The binder covers a patch of a bacterial DUF7768 domain-containing protein where strands, loops and helices meet. Nonpolar side chains and threonines make up much of this surface, with a few charged residues alongside.

Target sequence: MKRPLAYITAPWSKNPHENAVNAASYCRQVYDAGYSPVCPVLFLPLFLKDEIPQEHKDGIDIARDYLRRSHVLVVCGHSTDETVKNDIATAERLRITATTLDGILTVKGQGREKGGAHHA

Starting minibinder, 80 residues: QSEEELREFAKEQGLDLDYVKRQGVERIFLRIGLIMWFIKSGDSEEEIVEFYPVKTAKDEENLRRMIRRARREVERRAAQ

Backbone model:
Amino acid sequence: MKRPLAYITAPWSKNPHENAVNAASYCRQVYDAGYSPVCPVLFLPLFLKDEIPQEHKDGIDIARDYLRRSHVLVVCGHSTDETVKNDIATAERLRITATTLDGILTVKGQGREKGGAHHA
Amino acid sequence: QSEEELREFAKEQGLDLDYVKRQGVERIFLRIGLIMWFIKSGDSEEEIVEFYPVKTAKDEENLRRMIRRARREVERRAAQ
């Protein structure tokens, strides 16, 4: 069964450890909802140094490549900062629907009620 | 989704049938989820519209109806 790709955005903090913990939690919830999670904040810092201007630009480009291939963008966390708003606008320009974590959980529940989750 | 089911959904949501057919029921529900998020964050209708690159006046009108319905629902839930 194919899992649609879901790009995760959130109002990330300055604390990389906190971001990684939250990113893992968001990824688990998106996975439980039947999506394939992708969250570049979880892994780009492992091999890119954001303080180097070229690597900062490359990180943005890499994240956009993942977004372009995604079925949906999922906003996680409790607020919408400027970064999240830019991600939402970018996704909609790319014709990738932006939603929330609650939104994908609601759709999965409604899909099951409407007569089946199995679109083989 | 049968034609009849799409018409019923469009009527319930206050949206044009053509709009529902082009967007799809799933996309509309997902979009409403984020619109409700924006409303809870205090965004105006105009601020929300700016996130969606609509090409026609007809599509913009449907989007605004969706926003207004979502706002009523947020207000209804807050009054519980």
């Amino acid at each position: 069964m194919k899992r649609p790709l879901a790009y995760i955005t959130a109002p990330w903090s300055k604390n990389p450890h906190e971001n990684a913990v939250n990113a893992a939690s968001y990824c688990r919830q998106v996975y439980d909802a039947g999506y394939s999670p992708v969250c570049p904040v979880l892994f780009l810092p492992l091999f890119l140094k954001d303080e180097i201007p070229q690597e900062h630009k490359d990180g943005i480009d890499i994240a956009r490549d993942y977004l372009r291939r995604s079925h949906v963008l999922v906003v996680c966390g409790h607020s919408t900062d400027e970064t999240v708003k830019n991600d939402i606008a970018t996704a909609e320009r790319l014709r990738i629907t932006a939603t929330t974590l609650d939104g994908i959980l609601t759709v999965k529940g409604q899909g099951r009620e409407k007569g089946g989750a199995h679109h083989a | 989704q049968s034609e009849e089911e799409l018409r019923e959904f469009a009527k319930e949501q206050g949206l044009d049938l053509d709009y529902v057919k082009r967007q799809g029921v799933e996309r509309i529900f997902l979009r409403i989820g984020l619109i409700m998020w924006f409303i809870k964050s205090g965004d105006s209708e105009e601020e929300i519209v700016e996130f969606y690159p609509v090409k026609t006046a007809k599509d913009e009108e449907n989007l605004r109806r969706m926003i207004r319905r979502a706002r009523r629902e947020v207000e209804r839930r807050a009054a519980q």

The binder meets the target mainly through helix 3, helix 4 and their neighboring loops. Each variant is made from, and compared with, the template: the best design so far. All structures and effects described here, including every gain or loss at the interface, are computed rather than measured.

## Variant 1: R31H

What does R31H do in binder helix 3?

Prediction: A loss. Binder Arg31 forms a salt bridge with target Glu92, and the histidine variant has no reliable placement on the target. Histidine is shorter and mostly uncharged, so it probably cannot sustain that pairing.

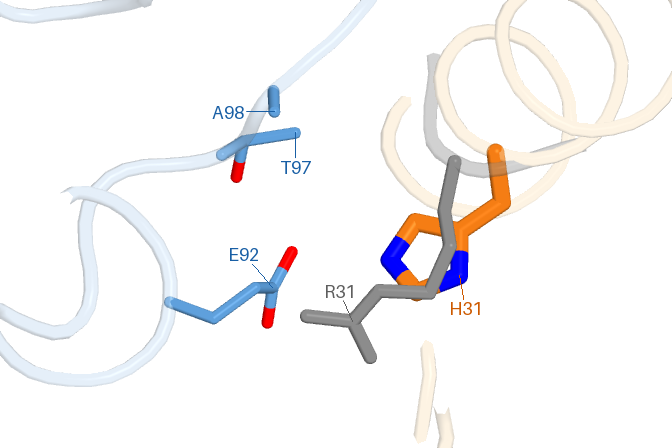
R31H is shown with the old side chain in gray, the new one in orange and target Glu92, Thr97 and Ala98 in blue. Dashes in these pictures mark polar contacts in a single prediction; the text goes by what most predictions agree on, which may be fewer bonds.

## Variant 2: E26V+R27H

How does the binder fare with E26V+R27H in helix 3?

Prediction: The pair brings a large loss. Binder Glu26 rests against target Val107, while binder Arg27 hydrogen-bonds to target Thr97 near the like-charged Arg95. The variant's binding position is uncertain. Losing the hydrogen bond may outweigh any relief from repulsion, but the two substitutions cannot be separated here.

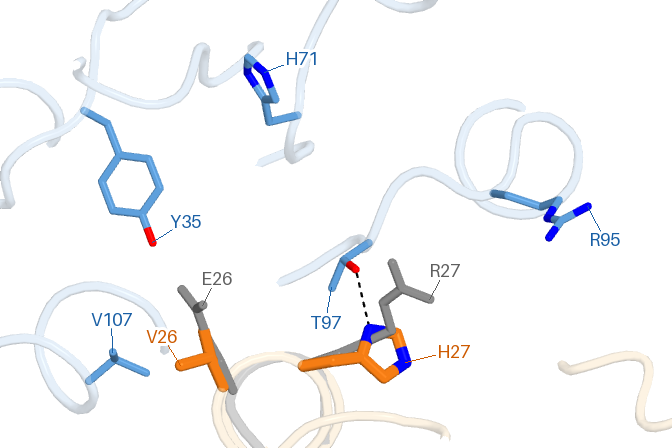
E26V+R27H is shown with target residues including Arg95, Thr97 and Val107.

## Variant 3: L30Q

What happens when L30Q puts an amide on helix 3?

Prediction: A large loss follows. Binder Leu30 nestles among target Thr97, Thr99, Ile104 and Val107, with a backbone hydrogen bond to Thr99. Glutamine yields no dependable model of the complex, plausibly because its polar end is costly to bury there.

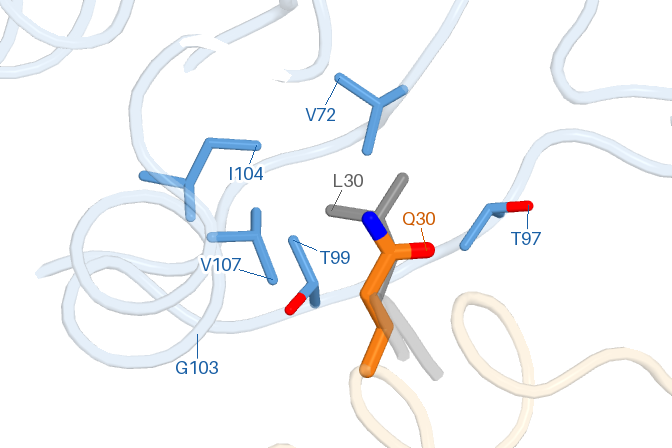
L30Q appears among target residues including Thr97, Thr99, Ile104 and Val107.

## Variant 4: L34Y

And L34Y, one turn farther along the helix?

Prediction: This is a large loss. Binder Leu34 fits against target Val75, Ile88, Ala98, Thr99 and Thr100. The tyrosine variant cannot be placed with confidence, suggesting that the pocket does not accommodate a rigid ring tipped with a hydroxyl.

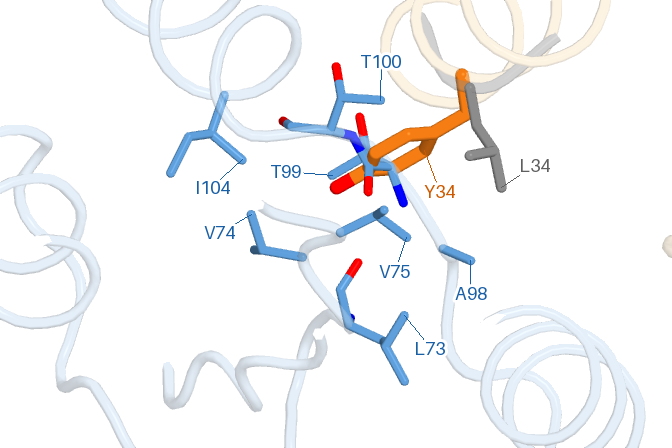
The L34Y variant is laid onto the template's pose, near target Val75, Ala98, Thr99 and Thr100.

## Variant 5: V49A

What comes of shortening a helix 4 side chain with V49A?

Prediction: Essentially no change. Neither valine nor alanine keeps a steady contact with the target here. Binder Pro53 loses its contact with target Glu92, at no apparent cost.

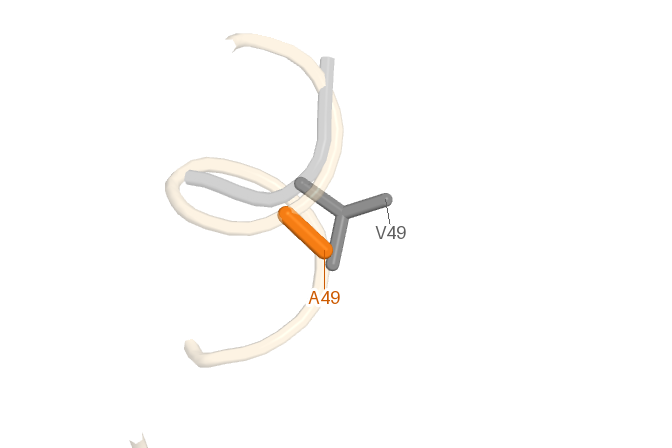
V49A is shown with no target residue close enough to draw.

## Variant 6: L34F

How does L34F affect the helix 3 interface?

Prediction: It causes a large loss. Leucine's fit against target Val75, Ile88 and their neighbors gives way to an uncertain complex. Phenylalanine lacks tyrosine's hydroxyl yet fares similarly, which points to the ring's bulk or shape as the problem.

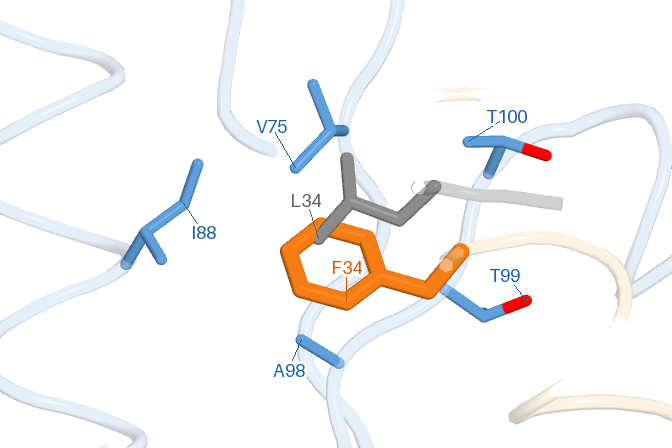
L34F is shown beside target Val75, Ile88, Ala98, Thr99 and Thr100.

## Variant 7: L34D+F51E

What if L34D+F51E places acids on helices 3 and 4?

Prediction: The loss is large. Binder Leu34 and Phe51 both touch target Ile88, and Phe51 also covers target Lys85 and Ala89. No convincing arrangement emerges with the acids. Burying charge at nonpolar contacts is a likely cause, though each substitution's share is unknown.

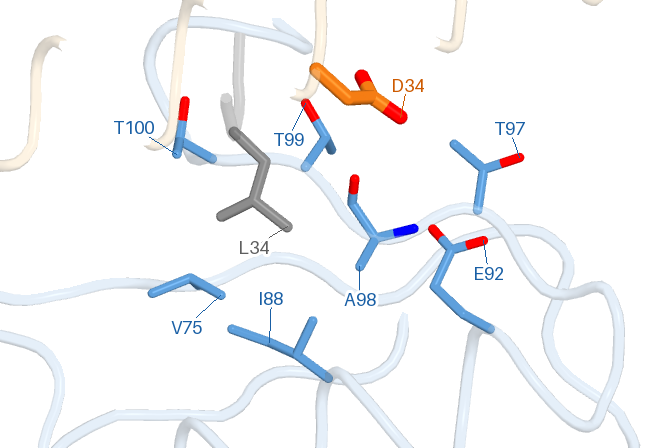
L34D is shown with the variant laid onto the template's pose, near target Val75, Ile88 and Ala98.

## Variant 8: R27T+R31Y

What follows when R27T+R31Y replaces two arginines in helix 3?

Prediction: A loss. The substitutions remove the side chains that hydrogen-bond to target Thr97 and pair with target Glu92. Either could matter, and the modelled complex is too uncertain to show what replaces them.

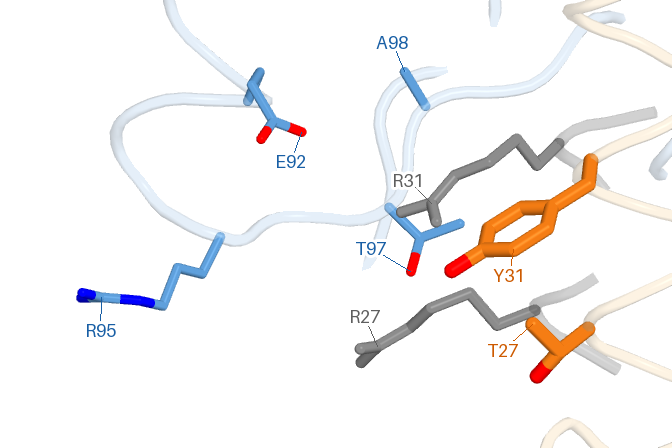
R27T+R31Y is shown with target Glu92, Arg95, Thr97 and Ala98.

## Variant 9: F29L+S41N

How does F29L+S41N, also in helix 3, compare with the template?

Prediction: It gives a gain and becomes the template. Binder Phe29 only grazes target Val107, whereas Leu29 settles against Val107 and Gln110. Binder Ser41 brushes target Thr80, and Asn41 extends that light contact to His78 and Ser79. Binder Arg27 also no longer sits close to target Arg95. Closer packing and reduced repulsion may both help, but neither substitution can take the credit alone.

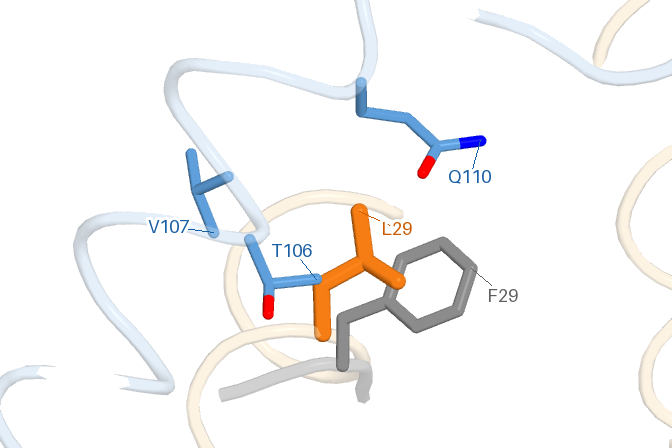
F29L is shown beside target Thr106, Val107 and Gln110.

## Variant 10: E5N+L34Y

What is the effect of E5N+L34Y, in helices 1 and 3?

Prediction: A large loss results. In the template, binder Glu5 hydrogen-bonds to target His119, and binder Leu34 fills its pocket by target Val75 and Ile88. The variant has no trustworthy placement. L34Y is the likelier cause, given its earlier effect alone.

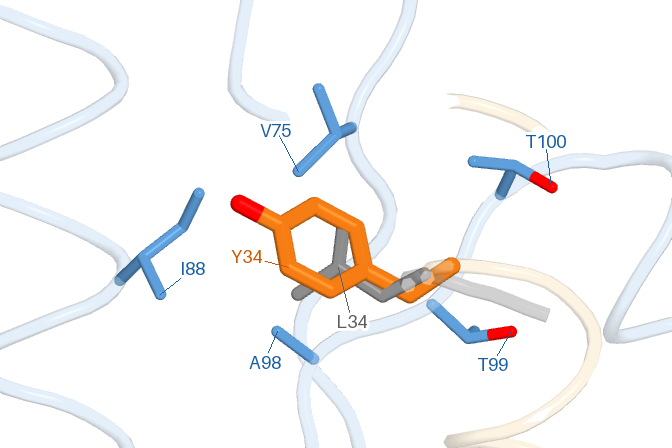
L34Y is shown with target Val75, Ile88, Ala98, Thr99 and Thr100.

## Variant 11: E26M+F51D

Where does E26M+F51D, in helices 3 and 4, leave the design?

Prediction: With a large loss. Binder Glu26 touches target Val107, and binder Phe51 lies across target Lys85, Ile88 and Ala89. Their replacements cannot be located reliably. A short, charged aspartate seems a poor substitute for the ring, although E26M may contribute.

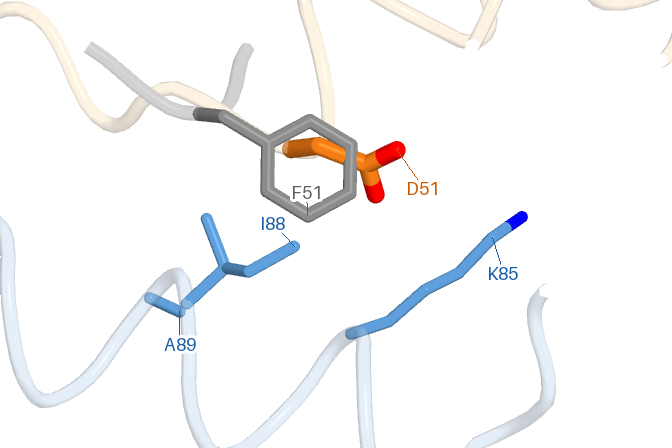
F51D is shown near target Lys85, Ile88 and Ala89.

## Variant 12: R31Y

What does R31Y do by itself?

Prediction: It produces a loss. Binder Tyr31 leans on target Thr97 in place of arginine's salt bridge to Glu92, and binder Asn41 gains a hydrogen bond to the backbone of target Thr80. These apparently fail to compensate. Together with R31H, this suggests that position 31 needs a long, positive side chain.

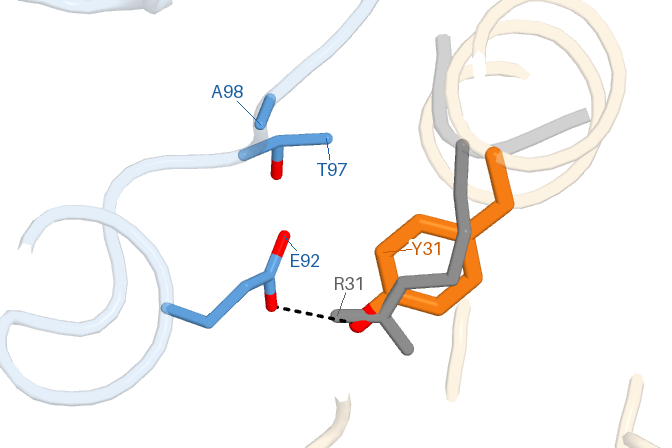
R31Y appears with target Glu92, Thr97 and Ala98.

## Variant 13: L30M

How does helix 3 respond to L30M?

Prediction: Neither gain nor loss. Binder Met30 retains the contacts with target Thr97, Thr99 and Val107, including the backbone hydrogen bond, and exchanges Ile104 for Val72. Set beside L30Q, this suggests that nonpolar character matters more here than exact shape. The template keeps leucine.

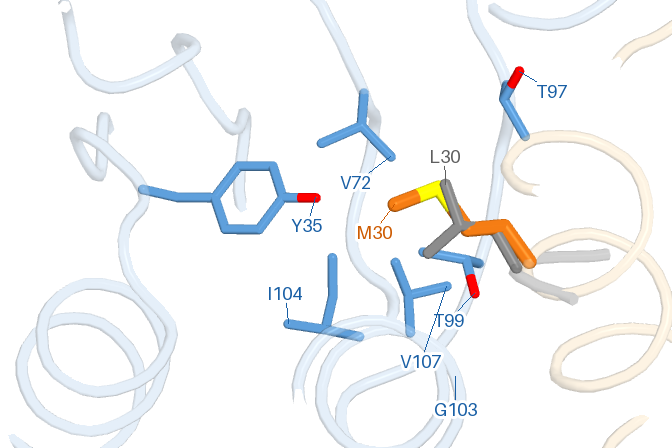
L30M is shown among target residues including Val72, Thr99, Ile104 and Val107.

## Variant 14: E5S

What about E5S in helix 1?

Prediction: The result is about level. Binder Glu5's hydrogen bond to target His119 disappears, and serine finds no lasting contact. Binder Arg27 meanwhile gains a salt bridge to target Glu92, so the lost bond may be either unimportant or offset. The substitution is not kept.

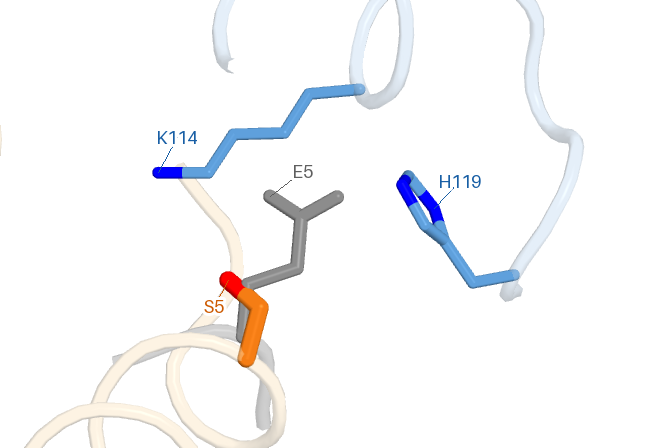
E5S is shown with target Lys114 and His119.

## Variant 15: D43L

What happens with D43L, in the loop after helix 3?

Prediction: A large gain, making this the new template. Binder Asp43, salt-bridged to target Lys85 in the starting design, only skims it by this stage. Leu43 has no consistent target contact, but binder Asn41 gains a hydrogen bond to the backbone of target Thr80. The effect may be indirect, through the loop's shape; the contacts do not explain its size.

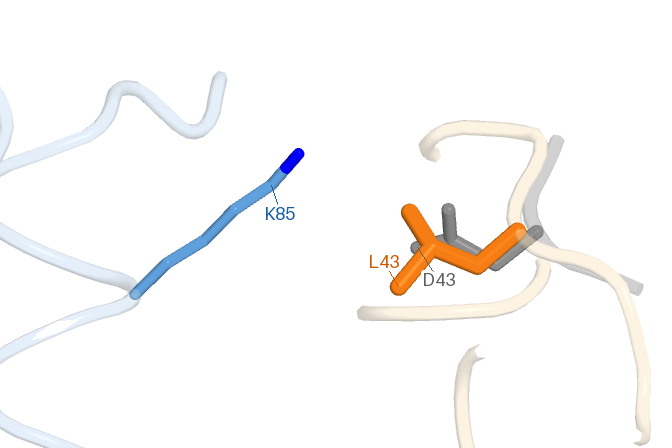
D43L is shown near target Lys85.

## Variant 16: E26T

How does E26T in helix 3 fare?

Prediction: There is no appreciable change. Binder Thr26 lies against target Val107 as glutamate does, so that contact seems not to need a negative charge. Glu26 stays in the template.

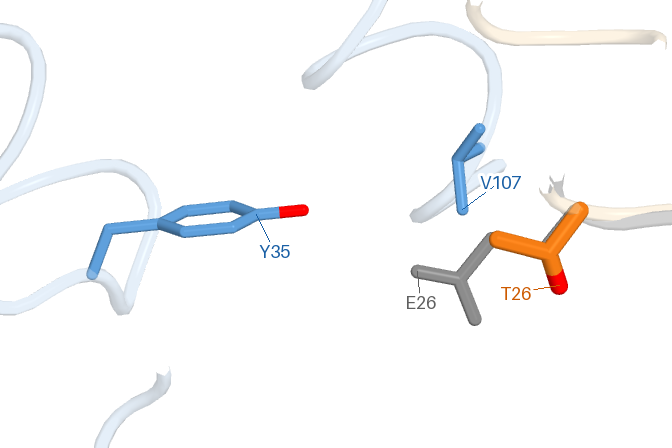
E26T is shown beside target Tyr35 and Val107.

## Variant 17: F38L

What comes of exchanging a ring for leucine with F38L in helix 3?

Prediction: A gain, and the substitution is carried forward. Binder Phe38 presses against target Ile88, while Leu38 hardly reaches it. Less contact does not itself explain the gain, though a smaller side chain might let its neighbors settle better.

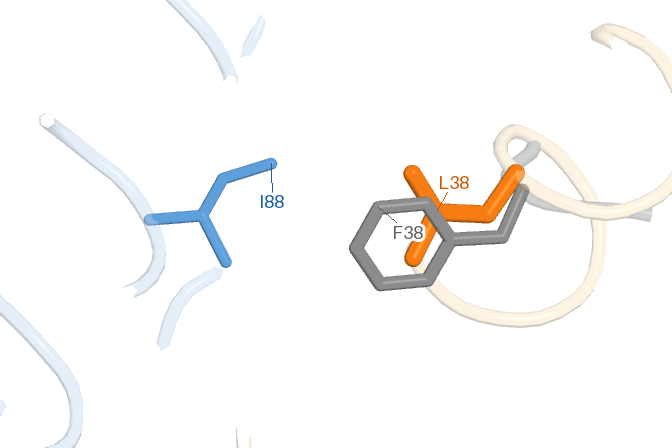
F38L is shown next to target Ile88.

## Variant 18: F51R

What does F51R do in helix 4?

Prediction: The design suffers a large loss. Binder Phe51 spans target Lys85, Ile88 and Ala89, whereas Arg51 retains only Ile88. Since variants with acids here also lose heavily, the missing nonpolar face is a likelier common cause than the sign of the charge.

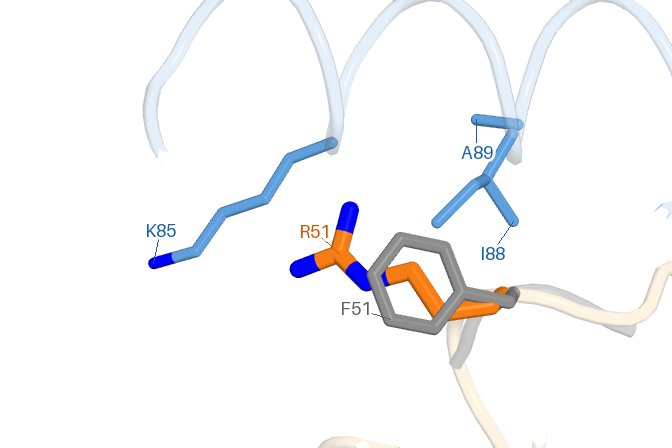
F51R appears with target Lys85, Ile88 and Ala89.

## Variant 19: E5D+V25P

What is the effect of E5D+V25P, in helices 1 and 3?

Prediction: Little changes, and the template stands. Neither position holds a steady target contact in the template or the variant. Proline often disrupts helices, but it appears tolerated here.

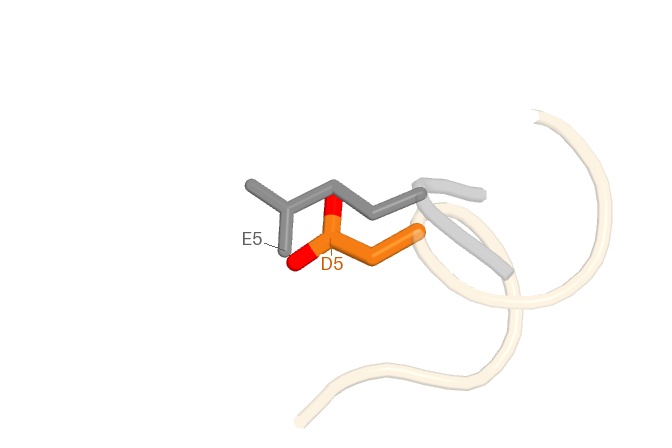
E5D is shown with the old binder laid onto the new pose and no target residue close enough to draw.

## The resulting design

The best design carries F29L+S41N+D43L+F38L. It shows a large predicted gain over the start, and its interface is modelled with confidence.

Final sequence: QSEEELREFAKEQGLDLDYVKRQGVERILLRIGLIMWLIKNGLSEEEIVEFYPVKTAKDEENLRRMIRRARREVERRAAQ

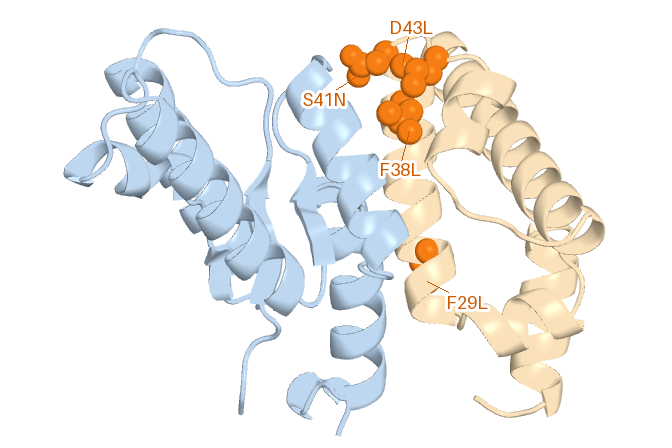
The whole final complex shows the target in pale blue, the binder in pale orange and the side chains that differ from the start as orange spheres.

## What does this target want from a binder?

The predictions favor a nonpolar core at binder positions 30, 34 and 51. Position 30 suits leucine or methionine against target Thr97, Thr99 and Val107. Position 34 favors leucine in the pocket by target Val75 and Ile88, and position 51 favors phenylalanine across target Lys85, Ile88 and Ala89. Binder Trp37 also makes broad contact around the target loop from Gly77 to Thr80, though no variant tests it.

Around that core, the models favor binder Arg31 paired with target Glu92. In the final design, binder Arg27 also reaches target Glu92 and Thr97, binder Asn41 hydrogen-bonds to the backbone of target His78 and Thr80, and binder Leu29 touches target Val107. Leu29 and Asn41 are supported only as a pair. Leucine is favored at binder positions 38 and 43 despite little direct contact, while positions 5, 25, 26 and 49 tolerate some change.

The predictions argue against glutamine at binder position 30, aromatic rings at 34, charged side chains in the nonpolar core, and giving up the salt bridge at 31.